# Mutating an antibody Fv against the sulfur carrier protein ThiS

The binder covers a patch of Lachnospiraceae sulfur carrier protein ThiS where hydrophobic and acidic side chains lie side by side, spanning strands, a loop leading into a helix, and the glycine-rich C-terminal tail.

Target sequence: MVTVNGKYLDVAGQNLAAFLEESGYKPVRIVVEINEEIIPRETYADITFNDGDCVEVVSFMGGGAL

Starting Fv: VH: QVQLVQSGAEVKKPGSSVKVSCKASGYTLNSKALEWVRQAPGQGLEWMGIILPIYGITDYNQRFKGRVTITADESTSTAYMELSSLRSEDTAVYYCARQAGFRSGELDLWGQGTLVTVSS VL: DIVMTQTPLSLSVTPGQPASISCRSSQSLVNSNGYNYLHWYLQKPGQSPQLLIYEASKRASGVPDRFSGSGSGTDFTLKISRVEAEDVGVYYCMQSFTSTRTFGQGTKLEIK

Co-folded model of the target and the binder:
């Protein structure tokens, strides 16, 4: 199980870039953080979710940071 | 092991500029946002601005109105804050601080601080 | 800007006694995700600030369990169940709800 924005999803083994596209995210409008580390946009296609990953997808429109 | 180490104290004249460095070690500078906070003598904490080093995206406290420039250089693992048109009111200890998590924005790691004294 | 108001501004406590510090924000710090964007820091004499509590109620790594945070929205409280000598310093709340972060004025804790 992977946690994405506080919700458990059965996406372990899936590609990050594909997941973001299927979910309707625009890479230039978000920051992706896995296990409290920001992931470079140019590497999204190279990242596969691991079981137990904590993922935050943060838009520039929300509270908290930028 | 994980630390932010800042440049040394500076004495400046009014109207000049100061550039304070903040070197990250023990973690990847681009993996976290970095903020700058200052503290005038005997006073509280004042937020100056934030940088997301991975994209070079910044946001500043409008109180400083274009006098603050924050930059980062991943190749040297160092961030910088430059404050221009210095006034005596800018005398303060300047801190860099790292966000633990981008969503929540808490500052889990602080530099040792850099005293900047502006005297006429 | 969001105004953060701390009370009291100064607190003198006998060792072993409890302490309580209030922080109020001029607008709600709870986002639609249910997160409280309120954090507490301690600045010990001569030191940089250190994180104590994040997201209103979560203790940072290494922070003793005598420190606890509570509250939501606009009213937040930091409690120390039994004050120790090493707890002296200035306590600050900070909001990260908006891009322009703001701090409370600070609460100085002294040992009586």
């Amino acid at each position: 199980m992977v946690t994405v924005n506080g919700k458990y999803l059965d996406v372990a083994g899936q590609n990050l870039a594909a997941f973001l596209e299927e979910s309707g995210y625009k890479p230039v409008r978000i920051v992706v953080e896995i296990n409290e580390e920001i992931i470079p946009r140019e590497t999204y296609a190279d990242i596969t979710f691991n079981d137990g990953d904590c993922v935050e997808v943060v838009s520039f429109m929300g509270g908290g940071a930028l | 092991q994980v630390q932010l180490v800042q440049s040394g104290a500076e004495v400046k004249k009014p109207g000049s500029s100061v550039k304070v460095s903040c070197k990250a070690s023990g973690y990847t500078l681009n993996s976290k946002a970095l903020e700058w906070v200052r503290q005038a003598p005997g006073q509280g904490l004042e937020w100056m601005g934030i940088i997301l080093p991975i994209y070079g995206i910044t946001d500043y406290n409008q109180r400083f109105k274009g006098r603050v420039t924050i930059t980062a250089d991943e190749s040297t693992s160092t961030a910088y804050m430059e404050l221009s048109s210095l006034r005596s009111e800018d005398t303060a200890v300047y801190y860099c601080a790292r966000q633990a998590g981008f969503r929540s924005g808490e500052l889990d790691l602080w530099g040792q601080g850099t005293l900047v004294t502006v005297s006429s | 800007d969001i105004v953060m108001t701390q009370t009291p501004l100064s607190l003198s406590v006998t060792p072993g006694q409890p302490a309580s510090i209030s922080c109020r924000s001029s607008q709600s710090l709870v986002n639609s995700n249910g997160y409280n964007y309120l954090h507490w820091y301690l600045q010990k004499p001569g030191q940089s600030p250190q994180l104590l509590i994040y997201e209103a109620s979560k203790r940072a790594s290494g922070v003793p369990d005598r420190f606890s945070g509570s509250g939501s929205g606009t009213d937040f409280t930091l409690k120390i169940s039994r004050v120790e000598a090493e707890d002296v310093g200035v306590y600050y709340c900070m909001q990260s709800f908006t891009s322009t972060r703001t701090f409370g004025q600070g609460t100085k804790l002294e040992i009586k």

All structures and outcomes here are computed predictions, untested by experiment. Binder residues are marked heavy or light and numbered sequentially along each chain. Each variant is built on the incumbent, the best design so far, and compared with it.

## Heavy K32Y

Heavy Lys32, in CDR-H1, hydrogen bonds to the backbone of target Glu36. With tyrosine here, the variant is expected to be a much weaker binder and is dropped. No reliable pose emerges, but a rigid ring probably cannot reproduce the placement of lysine's amine.

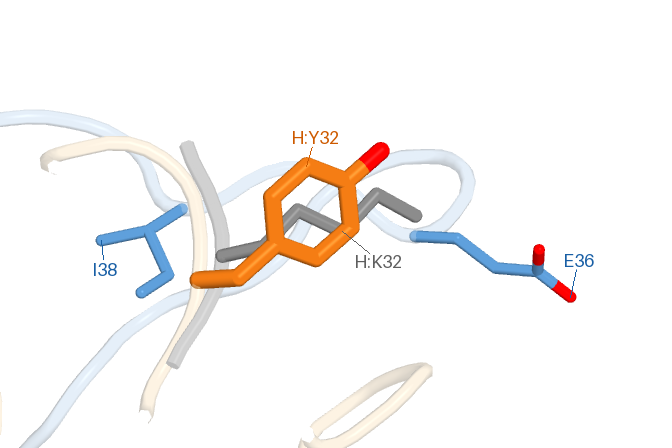
Heavy K32Y with target Glu36 and Ile38, showing the old side chain in gray, the new one in orange and target residues in blue. These views use one predicted model apiece and draw its polar contacts as dashes; the discussion ignores those that don't recur across predictions.

## Heavy I50Y

Heavy Ile50, in CDR-H2, rests against target Leu66. Tyrosine leaves predicted binding about level, so isoleucine stays. The ring only grazes target Gly63, which suggests that this particular leucine contact is dispensable.

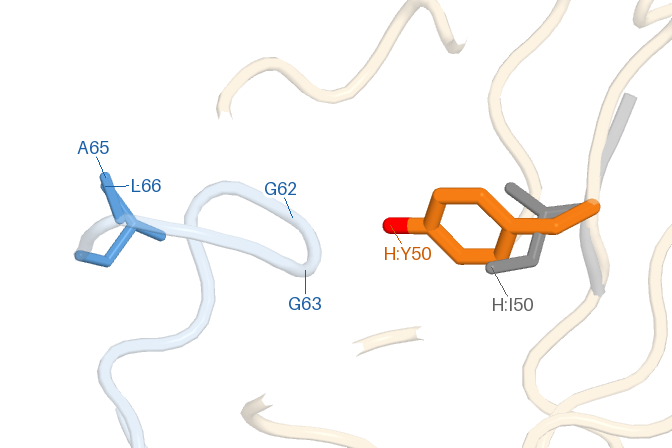
Heavy I50Y with target Gly62, Gly63, Ala65 and Leu66.

## Heavy K32R

Arginine keeps the charge of heavy Lys32, the donor to the target Glu36 backbone. The mutation is predicted to diminish binding sharply and is discarded. The complex cannot be modelled with confidence. Since tyrosine also fares badly, lysine's size and geometry seem to matter beyond its charge.

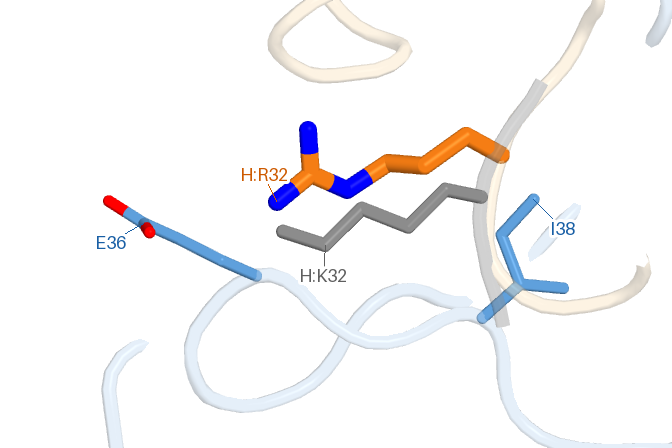
Heavy K32R with target Glu36 and Ile38.

## Heavy Y55M

Heavy Tyr55, in CDR-H2, lies against target Arg41 and hydrogen bonds to its backbone. Methionine is expected to make a far weaker binder, and the incumbent stands. The pose is uncertain, though losing both ring and hydroxyl is a plausible cause.

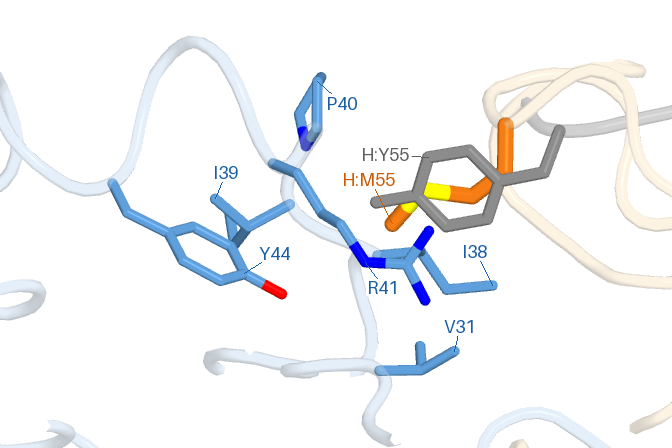
Heavy Y55M with target Val31, Ile38, Pro40 and Arg41.

## Heavy Y55Q

Glutamine puts a polar amide where heavy Tyr55 meets target Arg41. Predicted binding falls steeply, and tyrosine remains. There is no trustworthy pose to inspect, but hydrogen-bonding ability alone appears insufficient.

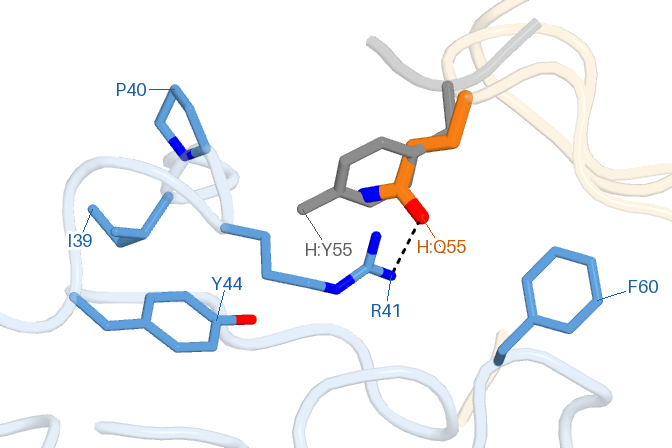
Heavy Y55Q with target Pro40, Arg41, Tyr44 and Phe60.

## Heavy Y55F

Phenylalanine retains the ring of heavy Tyr55 without the hydroxyl that bonds to the target Arg41 backbone. This variant is expected to be a weaker binder and is set aside, although it loses less than methionine or glutamine. Its ring contacts target Val31, Ile38 and Arg41. Together, the substitutions suggest that the ring holds the pose while the hydroxyl adds a useful bond.

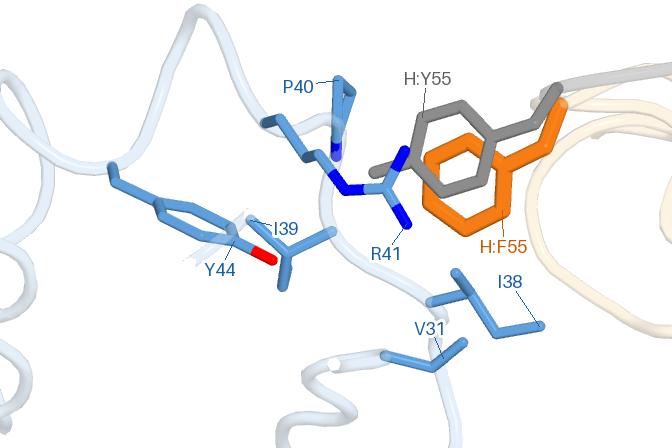
Heavy Y55F with target Val31, Ile38 and Arg41.

## Light R101T

Light Arg101, in CDR-L3, only brushes target Ala65. Threonine is predicted to diminish binding and is not kept. It makes no lasting target contact, so arginine's reach or charge may help near the tail.

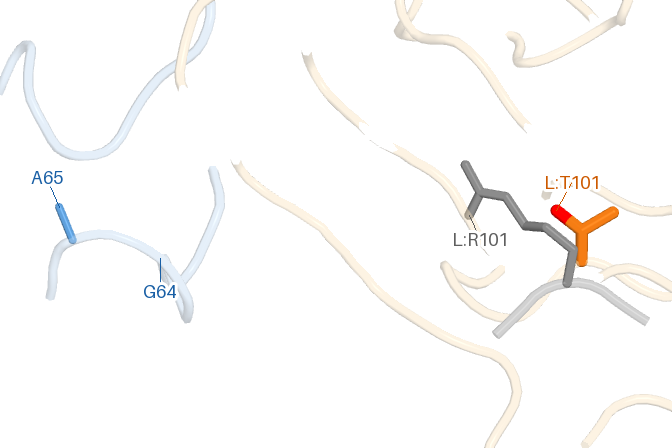
Light R101T with target Gly64 and Ala65.

## Light T98Q

Light Thr98, also in CDR-L3, has no consistent contact with the target. Predicted binding is essentially unchanged by glutamine, and threonine stays. The longer side chain likewise finds no partner.

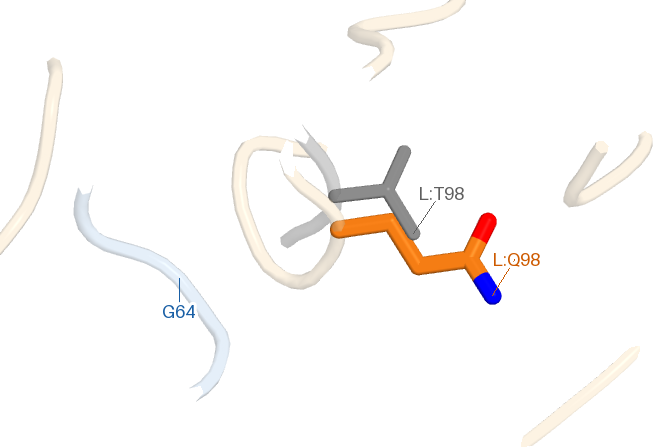
Light T98Q with target Gly64.

## Light N31D

Light Asn31, in CDR-L1, makes no persistent target contact. Aspartate, similar in shape but negatively charged, is predicted to boost binding, and this variant becomes the incumbent. Light Asp31 has no stable partner on the target either, so direct contacts do not explain the gain.

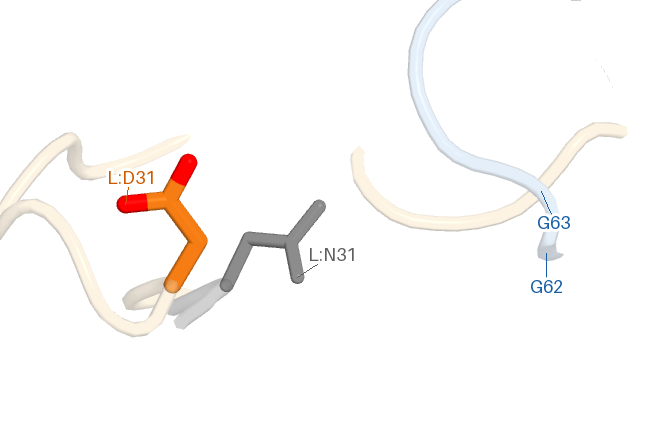
Light N31D with target Gly62 and Gly63.

## Light S99I

Light Ser99, in CDR-L3, makes glancing contact with target Leu66. The isoleucine variant is expected to be a weaker binder and is dropped. The new side chain skims target Gly63 and Gly64, while heavy Ser31, Leu52 and Phe102 lose their packing against target Glu37, Leu66 and Ile38, respectively. Bulk beside the tail may disturb the heavy chain's fit in this background.

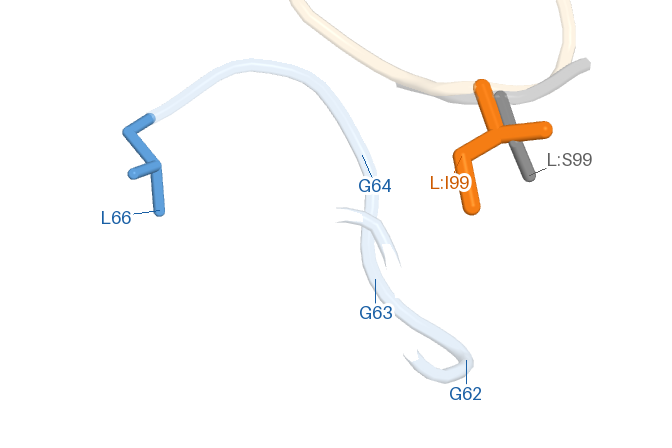
Light S99I with target Gly62, Gly63, Gly64 and Leu66.

## Light R101W

In the current incumbent, light Arg101 hydrogen bonds to the backbone of target Gly64. Tryptophan is predicted to diminish binding greatly, so arginine is retained. Like threonine, the indole holds no steady contact, implying that the tail's backbone suits a long, flexible, positively charged donor.

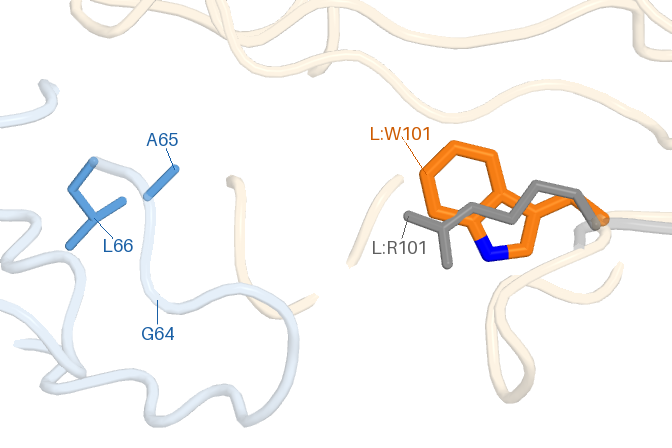
Light R101W with target Gly64, Ala65 and Leu66.

## Heavy G105R

Heavy Gly105, in CDR-H3, has no regular contact with the target. With arginine, the variant is expected to be a much stronger binder and takes over as incumbent.

The arginine itself only grazes target Met61. Elsewhere, heavy Leu52 gains packing against target Phe60 and light Arg101 bonds to the target Leu66 backbone, while heavy Phe102 leaves target Ala65. The benefit may be indirect: replacing glycine could stiffen the loop, and positive charge could suit this acidic target.

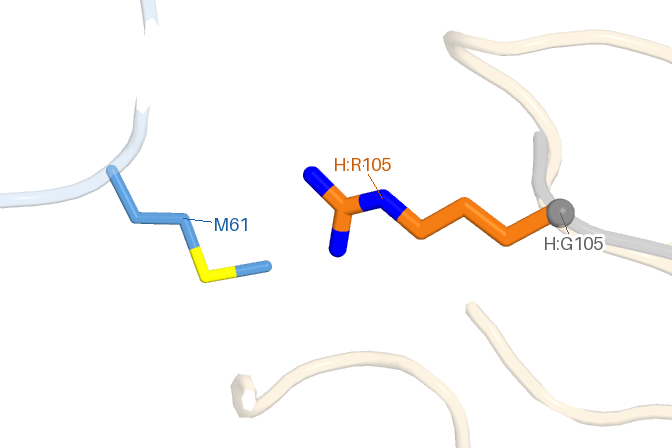
Heavy G105R with target Met61.

## Light S99I on the heavy G105R background

Light Ser99 now lightly touches target Met61, Ala65 and Leu66. This time isoleucine leaves predicted binding about the same, and it is not adopted. It again skims target Gly63 and Gly64. Heavy Leu52 and Tyr55 pick up target Val31, while other contacts, including heavy Leu52 with target Phe60, disappear. These changes may cancel, so the mutation's cost seems to depend on its background.

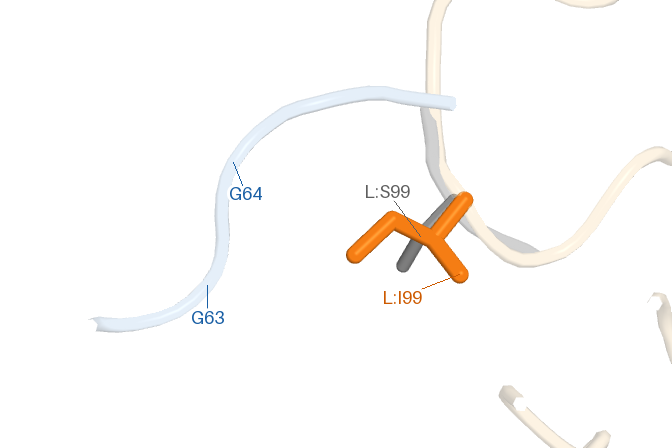
Light S99I with target Gly63 and Gly64, the old binder superimposed on the new pose.

## Heavy N30F

Heavy Asn30, in CDR-H1, just reaches target Ile38. Phenylalanine makes no appreciable difference to predicted binding, and the incumbent holds. The ring does not settle on the target, consistent with a peripheral position.

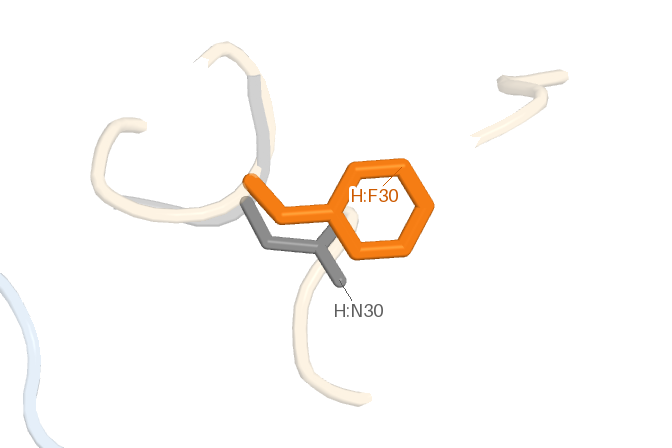
Heavy N30F, with no target residue near enough to draw.

## Light S99L

Leucine replaces light Ser99, which brushes target Met61, Ala65 and Leu66. The variant is expected to bind about as well as the incumbent and is not carried forward. Leucine grazes target Gly64. Among other shifts, heavy Arg103 loses its salt bridge to target Glu56, while heavy Leu52 and Tyr55 gain target Val31. As with isoleucine in this background, the trade looks even.

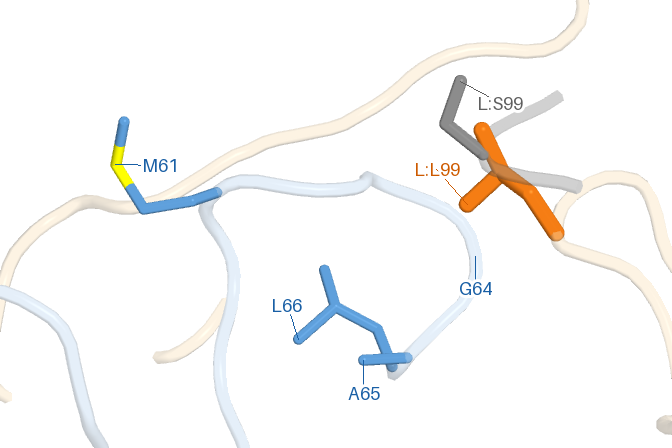
Light S99L with target Met61, Gly64, Ala65 and Leu66.

## Heavy I50W

Tryptophan adds bulk where heavy Ile50 meets target Leu66. Predicted binding holds steady, so isoleucine remains. The indole keeps that contact, but the pose shifts, with heavy Arg105 gaining target Leu66 as heavy Ile57 loses it. Taken with the tyrosine variant, this suggests that large rings are accommodated without benefit.

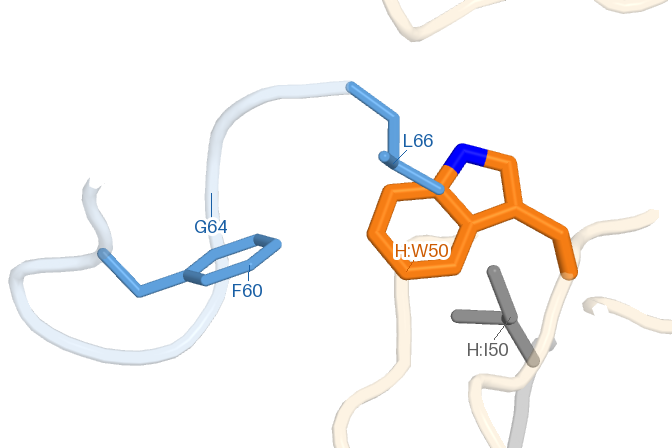
Heavy I50W with target Phe60, Gly64 and Leu66.

## Heavy F102L

Heavy Phe102, in CDR-H3, nestles among target Val31, Ile38, Val58 and Leu66, and its backbone hydrogen bonds to target Glu33. Leucine is expected to give a comparable binder, leaving the incumbent in place. It preserves the backbone bond and packs against target Glu33 and Val58, while heavy Leu52 and Tyr55 take up target Val31. A smaller hydrophobic residue apparently suffices when its neighbors compensate.

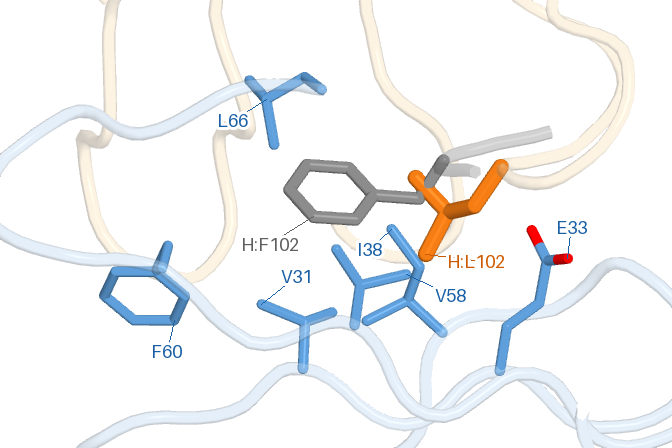
Heavy F102L with target Val31, Glu33, Ile38, Val58 and Leu66.

## Heavy L52I

Heavy Leu52, in CDR-H2, sits against target Phe60 and Leu66. Its isomer isoleucine is predicted to boost binding, and the mutation is kept.

Heavy Ile52 contacts target Val31 and Leu66. Heavy Gln99 gains a hydrogen bond to the target Leu66 backbone, and heavy Phe102 and Arg105 add packing against target Glu56 and Ala65, respectively. Heavy Ser31, Ile54 and Ile57 give up some packing. Branching nearer the backbone may seat the tail better; reaching target Val31 is unlikely to be the whole reason, since several neutral variants do that too.

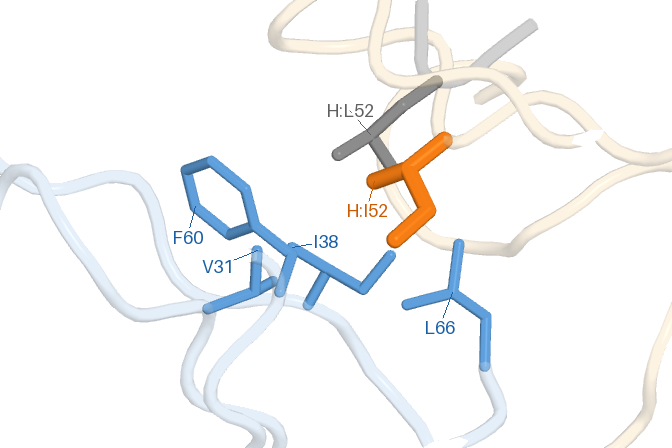
Heavy L52I with target Val31, Ile38, Phe60 and Leu66.

## Light N31D + heavy G105R + heavy L52I

The best design overall combines these mutations. Its interface is modelled with confidence, and it is expected to be a much stronger binder than the starting Fv.

Final Fv: VH: QVQLVQSGAEVKKPGSSVKVSCKASGYTLNSKALEWVRQAPGQGLEWMGIIIPIYGITDYNQRFKGRVTITADESTSTAYMELSSLRSEDTAVYYCARQAGFRSRELDLWGQGTLVTVSS VL: DIVMTQTPLSLSVTPGQPASISCRSSQSLVDSNGYNYLHWYLQKPGQSPQLLIYEASKRASGVPDRFSGSGSGTDFTLKISRVEAEDVGVYYCMQSFTSTRTFGQGTKLEIK

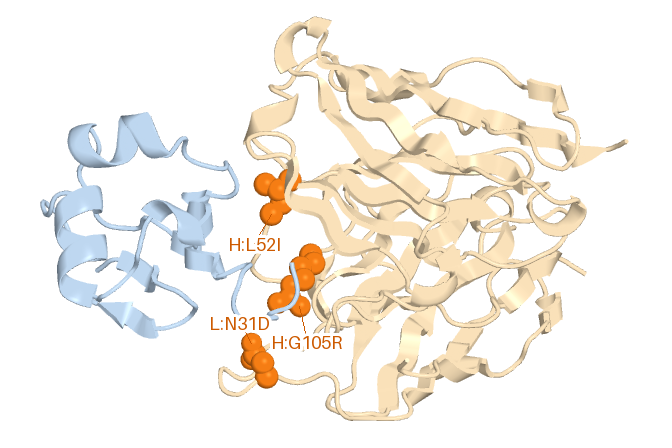
The final complex, with the target in pale blue, the binder in pale orange and the mutated side chains as orange spheres.

## What ThiS wants from a binder

The predictions favor precise hydrogen bonds to the target's backbone: from heavy Lys32 to target Glu36, from aromatic heavy Tyr55 to target Arg41, and from light Arg101 to the tail. Every replacement tried at these positions lowers predicted binding, even the conservative heavy K32R and Y55F, so they are best left alone.

Around target Val31, Val58 and Leu66, the models favor hydrophobic side chains, with isoleucine preferred over leucine at heavy 52 and either phenylalanine or leucine at heavy 102. They also favor arginine at heavy 105, which ends up against target Ala65 and Leu66, and aspartate at light 31, for reasons the contacts leave open.

Extra hydrophobic bulk earns no predicted gain at heavy 30, heavy 50 or light 99. At light 99, beside the target's glycine-rich tail, it can carry a cost, making serine the safer choice.